How does a binder grip a surface where acidic and basic side chains lie among small hydrophobic patches? Covering such a surface strips water from its charges, a cost that suitable partners must repay. Here the target is a bacterial DUF2853 family protein, and the binder is a nanobody. No experiments stand behind these structures or outcomes; all are computed predictions.

Target: MSKRDDLIAKYADDLKNKCGMTPDMDLLTKVTIGCGPSIYNDDASTVAGSQASELETVKNNFLMKKLGLADGPQLMDGINSVIETYGKSERSKYRAVVYYMLTKHFGKESTYG

Starting nanobody: EVQLVESGGGLVKPGGSLRLSCAASGFTVSTRLMFWFRQAPGKEREFVSAIFNDGDIFYADSVKGRFTISRDNAKNSLYLQMNSLRAEDTAVYYCVTVDSEGRKLKVYWGQGTLVTVSS

Predicted complex (target, then binder):
Amino acid sequence: MSKRDDLIAKYADDLKNKCGMTPDMDLLTKVTIGCGPSIYNDDASTVAGSQASELETVKNNFLMKKLGLADGPQLMDGINSVIETYGKSERSKYRAVVYYMLTKHFGKESTYG
Amino acid sequence: EVQLVESGGGLVKPGGSLRLSCAASGFTVSTRLMFWFRQAPGKEREFVSAIFNDGDIFYADSVKGRFTISRDNAKNSLYLQMNSLRAEDTAVYYCVTVDSEGRKLKVYWGQGTLVTVSS
């Protein structure tokens, strides 16, 4: 049984039941693949919303590098909005779910084809 | 405890139809996300369809217009109606759910039912 498929099912559940979004399963799958093997590591597969260094990494490595967004205050505003939405459910925040939500937030679905 | 048992697989010619069933126990199908996944020989497992707790439905592009997911709350069962079957639909089909109660998310998979589409 593929661990990636387990994770995709868990990510869809979090998006629906904790973030109030019906996931586009094709996009979610592509975002999950794009996260690479880090999804199998407990520390690397989650985002601690209270640690500024992790949020800075999301901004620099995902929003700017992967999504191609220019630096500006809107990047951290989007990150904080996503973290707040997810944090009401308070379990570990999956990186792939955060990245999915940010991709939708900034309208960058085309990054994944 | 949660159990998922698929049935209805078999050999069918291209253009034919099959209806897969998934009998659930240990939970109520209307309260959880339910999925169909499939795995063709030598390929990675892939998403087929989902029905969400509120009734929203999603299909993979490869099956849109040919497959229909549904549930029957009285029988506590999930279904996949597969029409216009093609050779590339040959796979083991799995019923899947997520239990989001408790401390961790848990994913449950049935044992699968084989669909073979061959002339």
């Amino acid at each position: 049984m593929s661990k990636r498929d387990d994770l995709i099912a868990k990510y869809a559940d979090d998006l629906k039941n904790k973030c109030g979004m019906t996931p586009d399963m094709d996009l979610l799958t592509k975002v999950t693949i794009g996260c690479g093997p880090s999804i199998y590591n407990d520390d690397a597969s989650t985002v601690a919303g209270s640690q500024a260094s992790e949020l800075e990494t999301v901004k620099n490595n995902f929003l700017m590098k992967k999504l191609g967004l220019a630096d500006g205050p809107q990047l951290m505003d989007g990150i904080n909005s996503v973290i707040e939405t997810y944090g009401k459910s308070e379990r570990s925040k999956y990186r792939a779910v955060v990245y999915y939500m940010l991709t939708k937030h900034f309208g960058k679905e085309s990054t994944y084809g | 405890e949660v159990q998922l048992v698929e049935s209805g697989g078999g050999l069918v010619k291209p253009g034919g139809s099959l209806r897969l069933s998934c009998a659930a126990s240990g939970f109520t199908v209307s309260t959880r996300l339910m999925f169909w996944f499939r795995q063709a020989p030598g390929k990675e497992r892939e998403f087929v369809s989902a029905i969400f707790n509120d009734g929203d439905i999603f299909y993979a592009d490869s099956v849109k217009g040919r497959f229909t997911i549904s549930r029957d709350n009285a029988k506590n069962s999930l279904y996949l109606q597969m029409n216009s079957l093609r050779a590339e639909d040959t796979a083991v089909y799995y019923c899947v759910t997520v239990d989001s109660e408790g401390r961790k998310l848990k994913v449950y998979w049935g044992q699968g039912t084989l669909v073979t589409v061959s002339s």

Numbering is sequential along each chain and follows no antibody scheme. Every mutation is made in the nanobody and judged against the working design, the best version so far.

## Round 1: Val98

Q: Val98, in CDR3, rests against the target's Ala9 and Asp13. Is binding predicted to be better with lysine in place of Val98?

A: No, far worse, and no reliable complex emerges. Lysine could in principle pair with the aspartate, but its long, charged chain probably fits poorly here.

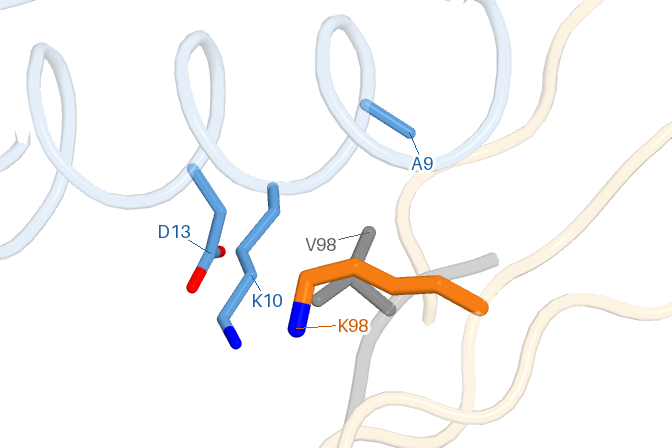
Lysine (orange) in place of Val98 (gray), with target Ala9, Lys10 and Asp13 (blue). Throughout, dashed lines are the polar contacts of just the one model drawn; the text counts only contacts that most of the models share.

## Round 2: Phe58

Q: Phe58, in CDR2, lies across target Asp24, Met25 and Asp26. Does histidine in place of Phe58 improve modelled binding?

A: No, it declines sharply, leaving the nanobody's placement uncertain. A polar ring is probably a poor partner for the methionine.

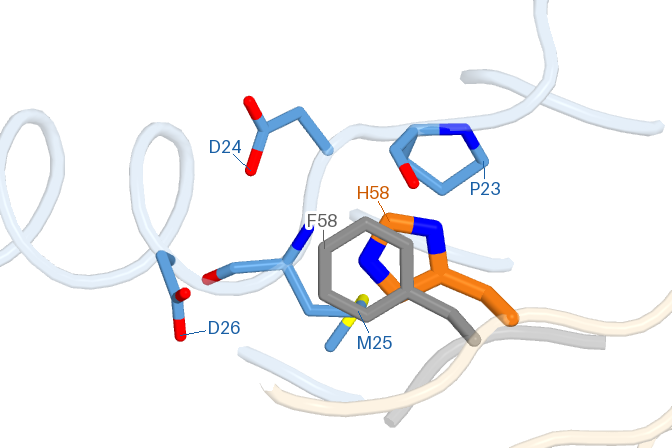
Histidine in place of Phe58, with target Asp24, Met25 and Asp26.

## Round 3: Val98

Q: Does leucine in place of Val98, which touches target Ala9 and Asp13, reduce predicted affinity?

A: No, it seems steady, and valine stays. Leucine meets target Ala9 and Lys10, while the binder's Val107 loses Ala9. A somewhat larger hydrophobic residue apparently trades contacts without net gain.

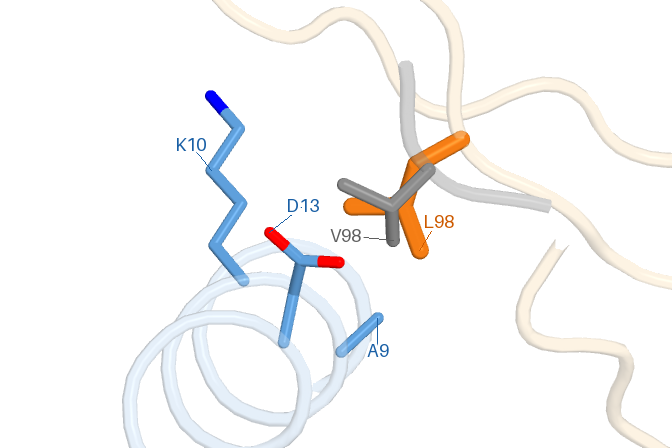
Leucine in place of Val98, with target Ala9, Lys10 and Asp13.

## Round 4: Val98

Q: Is the nanobody expected to bind better with glycine in place of Val98, the neighbour of target Ala9 and Asp13?

A: No, much worse, with no dependable binding arrangement. Removing the side chain likely leaves a gap and loosens CDR3.

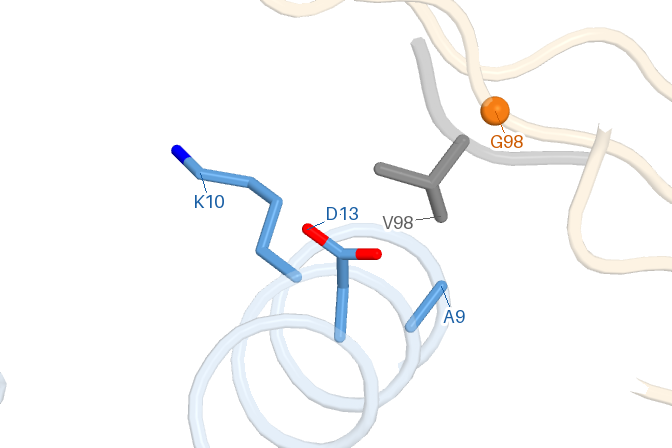
Glycine in place of Val98, with target Ala9, Lys10 and Asp13.

## Round 5: Asp56

Q: Asp56, in CDR2, forms a salt bridge with target Lys16 and both touches and hydrogen-bonds to Thr22. Does isoleucine in place of Asp56 improve computed binding?

A: No, it declines steeply, and the complex is poorly defined. A hydrocarbon can supply neither polar interaction, which probably explains the loss.

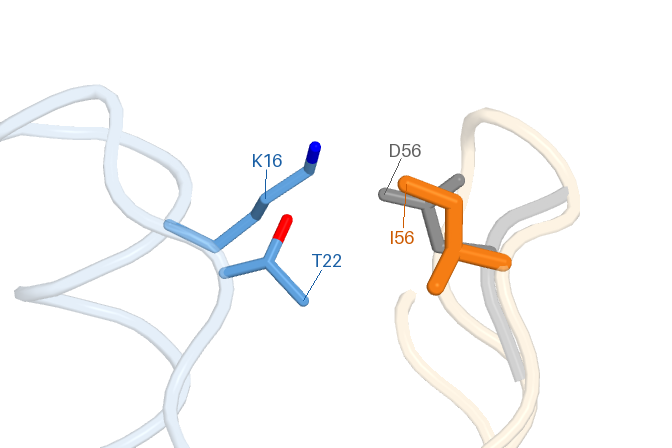
Isoleucine in place of Asp56, with target Lys16 and Thr22.

## Round 6: Asn53

Q: Asn53, in CDR2, hydrogen-bonds to target Asn17. Does glutamate in place of Asn53 reduce predicted affinity?

A: Yes, it seems to decrease greatly. No trustworthy structure shows why, though this design may struggle to accommodate another negative charge near target Asp13.

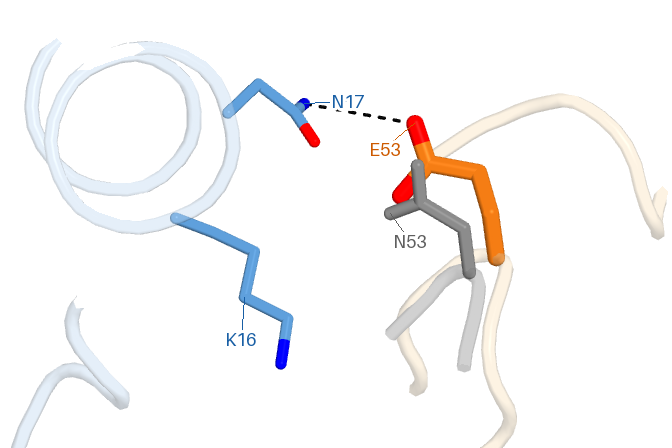
Glutamate in place of Asn53, with target Lys16 and Asn17.

## Round 7: Leu33

Q: Leu33, in CDR1, presses against target Ala12 and Asp13. Is binding predicted to be better with alanine in place of Leu33?

A: Yes, better, and Ala33 joins the working design. Alanine only grazes Asp13; meanwhile, binder Asp54 settles against target Lys16, and binder Val107 loses target Ala9. Less bulk may let CDR2 seat more comfortably.

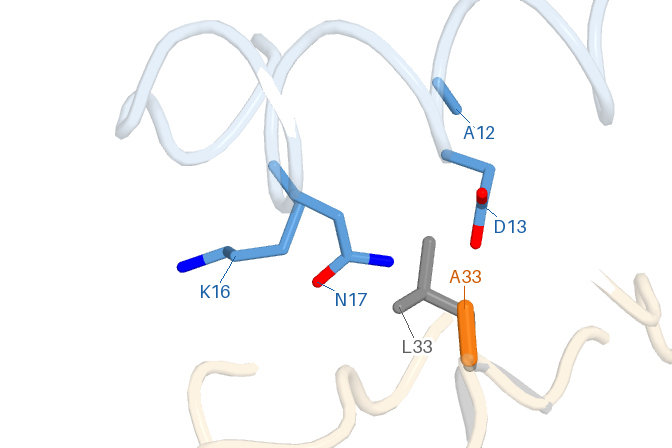
Alanine in place of Leu33, with target Ala12, Asp13, Lys16 and Asn17.

## Round 8: Asp54

Q: Asp54, in CDR2, lies against target Lys16 and forms a salt bridge with it. Does glutamate in place of Asp54 improve modelled binding?

A: No, it declines severely, and the nanobody finds no convincing position. Since the charge is unchanged, the extra length probably spoils the pairing geometry.

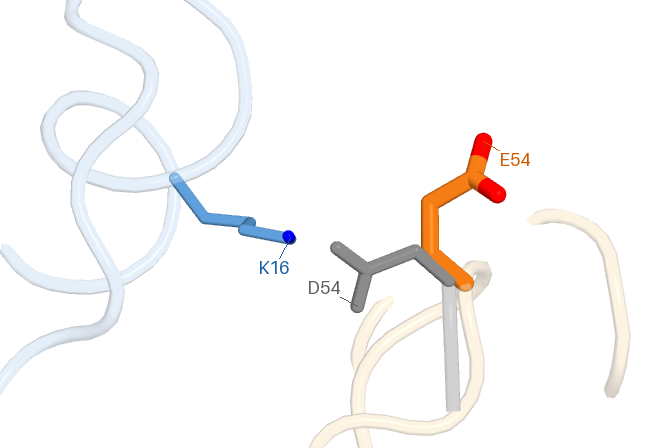
Glutamate in place of Asp54, with target Lys16.

## Round 9: Asp56

Q: Does tryptophan in place of Asp56, the polar partner of target Lys16 and Thr22, reduce computed affinity?

A: Yes, it seems to fall a long way, with no credible docking. Like isoleucine, tryptophan adds bulk and removes the charge, suggesting that a compact acid suits this spot.

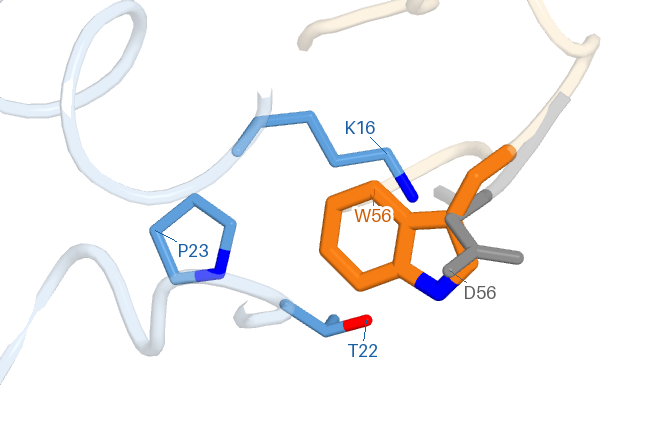
Tryptophan in place of Asp56, with target Lys16, Thr22 and Pro23.

## Round 10: Phe52

Q: Phe52, in CDR2, covers target Lys16, Thr22 and Pro23. Is the nanobody expected to bind better with glycine in place of Phe52?

A: No, worse. It docks differently, with Gly52 just brushing target Asp6. The ring probably helps set the binding orientation.

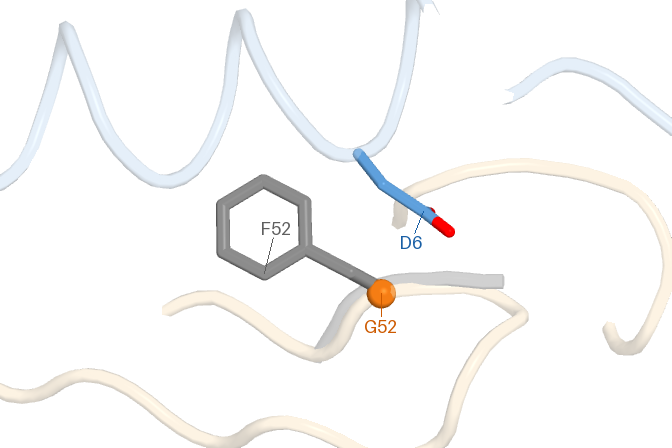
Glycine in place of Phe52, with target Asp6 and the earlier binder overlaid on the new pose.

## Round 11: Phe58

Q: Does isoleucine in place of Phe58, which spans target Asp24, Met25 and Asp26, improve predicted binding?

A: Yes, it improves, and Ile58 is carried forward alongside Ala33. Isoleucine touches only Met25. Binder Phe37 loses target Asp5, and binder Phe52 and Asp56 no longer press on target Thr22. A compact hydrophobic group may suit the methionine while leaving the flanking acids to water.

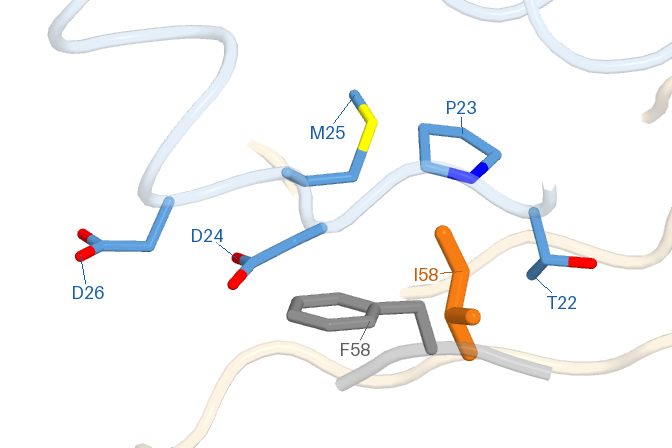
Isoleucine in place of Phe58, with target Thr22 through Asp26.

## Round 12: Ile58

Q: Does leucine in place of Ile58, which sits on target Met25, reduce modelled affinity?

A: Yes, it seems to decrease, although leucine reaches target Thr22 and Pro23 as well as Met25. The contacts do not explain the drop; the position of the side chain's branch may matter.

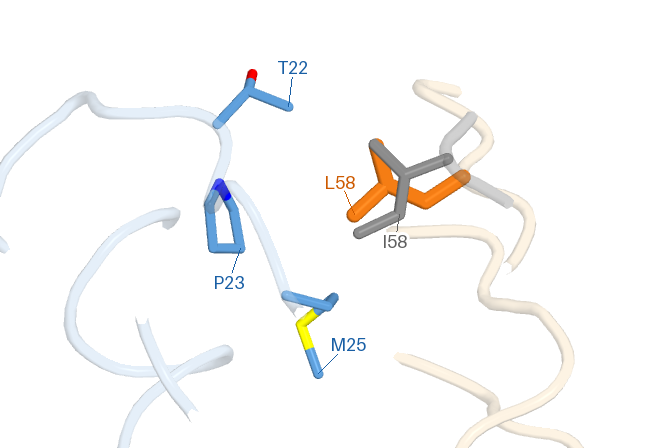
Leucine in place of Ile58, with target Thr22, Pro23 and Met25.

## Round 13: Asn53

Q: Asn53 still hydrogen-bonds to target Asn17. With Ala33 and Ile58 now in the nanobody, is binding predicted to be better with glutamate in place of Asn53?

A: No, about the same, so asparagine stays. Glutamate keeps the hydrogen bond but approaches the like charge of target Asp13, and binder Asp54 loses its close packing with target Lys16. The contrast with round 6 suggests that tolerance depends on the surrounding design.

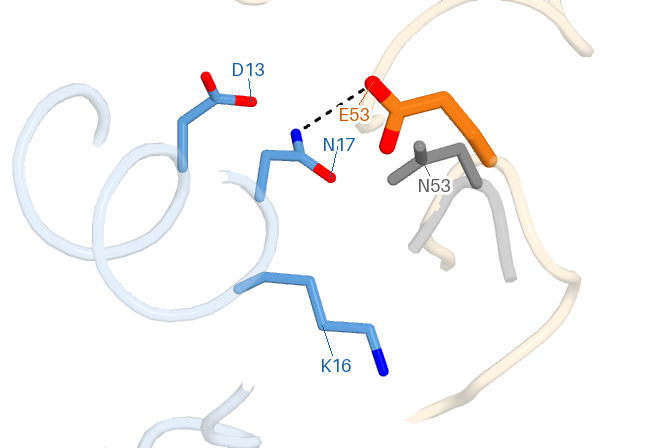
Glutamate in place of Asn53, with target Asp13, Lys16 and Asn17.

## Round 14: Phe52

Q: Phe52 now leans on target Lys16 and Pro23. Does isoleucine in place of Phe52 improve computed binding?

A: No, it declines heavily, and the binding mode is unresolved. Hydrophobicity alone seems insufficient without the ring's broad, flat face.

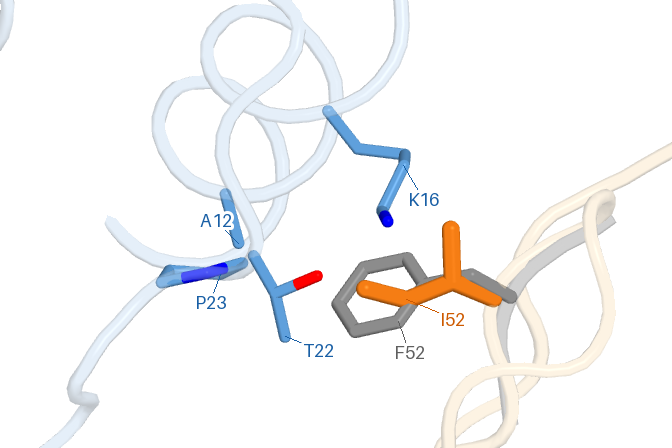
Isoleucine in place of Phe52, overlaid on the earlier design's pose, with target Ala12, Lys16, Thr22 and Pro23.

## Round 15: Val107

Q: Val107, in CDR3, contacts target Asp6 and Lys10. Does threonine in place of Val107 reduce predicted affinity?

A: No, it seems steady, and valine is retained. Threonine touches Asp6 and hydrogen-bonds to its backbone, while the Lys10 contact passes to binder Val98. Its valine-like shape probably makes the exchange an even one.

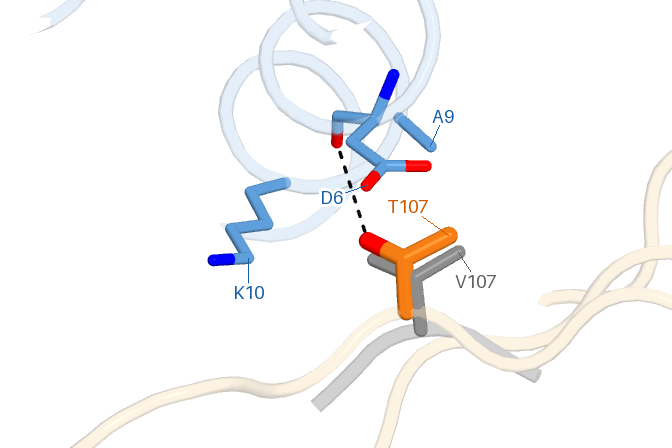
Threonine in place of Val107, with target Asp6, Ala9 and Lys10.

## Round 16: Phe52

Q: Is binding expected to be better with glutamate in place of Phe52, whose ring meets target Lys16 and Pro23?

A: No, far worse, without a well-defined complex. The lysine already has acidic partners, and this position appears to need aromatic packing.

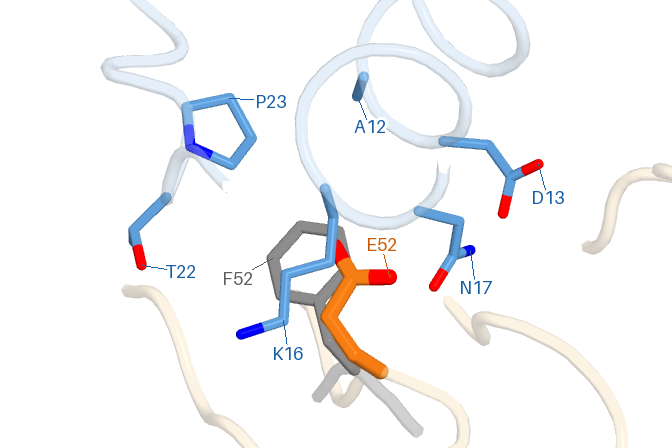
Glutamate in place of Phe52, with target residues including Asp13, Lys16 and Pro23.

## Round 17: Val107

Q: Does tyrosine in place of Val107, which nestles against target Asp6 and Lys10, improve modelled binding?

A: No, it declines drastically, and the nanobody cannot be placed reliably. Given that threonine is tolerated, the likely problem is the ring's bulk against the target helix.

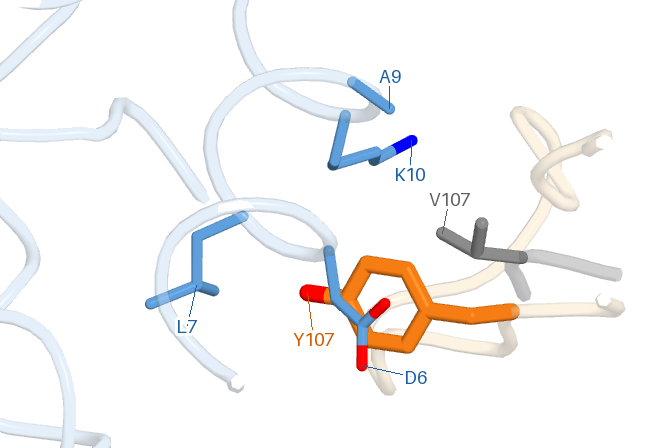
Tyrosine in place of Val107, with target Asp6, Leu7, Ala9 and Lys10.

## Round 18: Val98

Q: Does serine in place of Val98, still against target Ala9 and Asp13, reduce predicted affinity?

A: Yes, it seems to decrease greatly. Serine hardly reaches either residue; binder Ile58 gains target Pro23, and binder Asp54 eases off target Lys16. Together with lysine, glycine and leucine, this points to a need for moderate hydrophobic bulk.

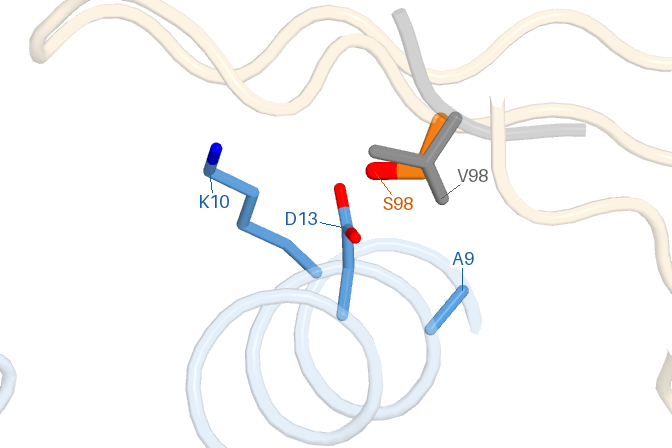
Serine in place of Val98, with target Ala9, Lys10 and Asp13.

## What the predictions favor

The best design overall has alanine in place of Leu33 and isoleucine in place of Phe58. It is predicted to bind far better than the start, with moderate confidence in the modelled interface.

Final nanobody: EVQLVESGGGLVKPGGSLRLSCAASGFTVSTRAMFWFRQAPGKEREFVSAIFNDGDIIYADSVKGRFTISRDNAKNSLYLQMNSLRAEDTAVYYCVTVDSEGRKLKVYWGQGTLVTVSS

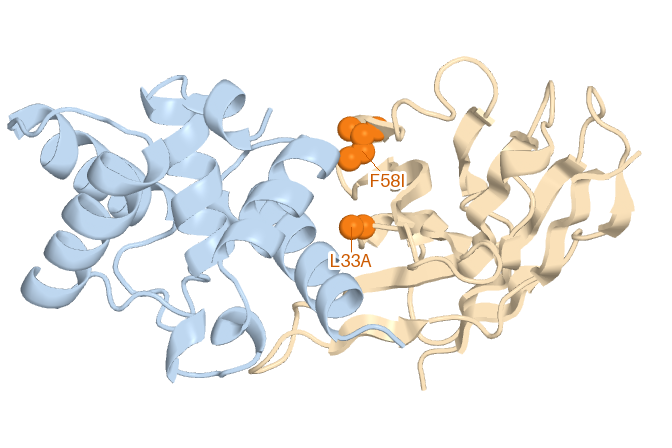
The final complex, with the target pale blue, the nanobody pale orange and its Ala33 and Ile58 side chains as orange spheres.

In the binder's CDR2, the predictions favor surrounding target Lys16 with an aromatic ring at 52 and short acids at 54 and 56. Asn53 offers a hydrogen bond to target Asn17, and isoleucine at 58 suits target Met25 better than the other residues tried.

Along the target helix from Asp6 to Asp13, they favor a small binder residue at 33, valine or leucine at 98, and valine or threonine at 107. Other binder residues, untested by mutation, complete the interface: Phe35 and Leu105 meet that helix, Phe47 meets target Met25, Glu44 pairs with target Arg4, and Arg45 and Trp109 cover target Met1 and Asp5.

The predictions argue against removing the ring at 52, lengthening the acid at 54 or swapping the acid at 56 for a hydrophobic group. They also disfavor histidine or leucine at 58, tiny or polar residues at 98, and a large ring at 107. On this surface, a well-matched shape appears to matter more than extra contacts.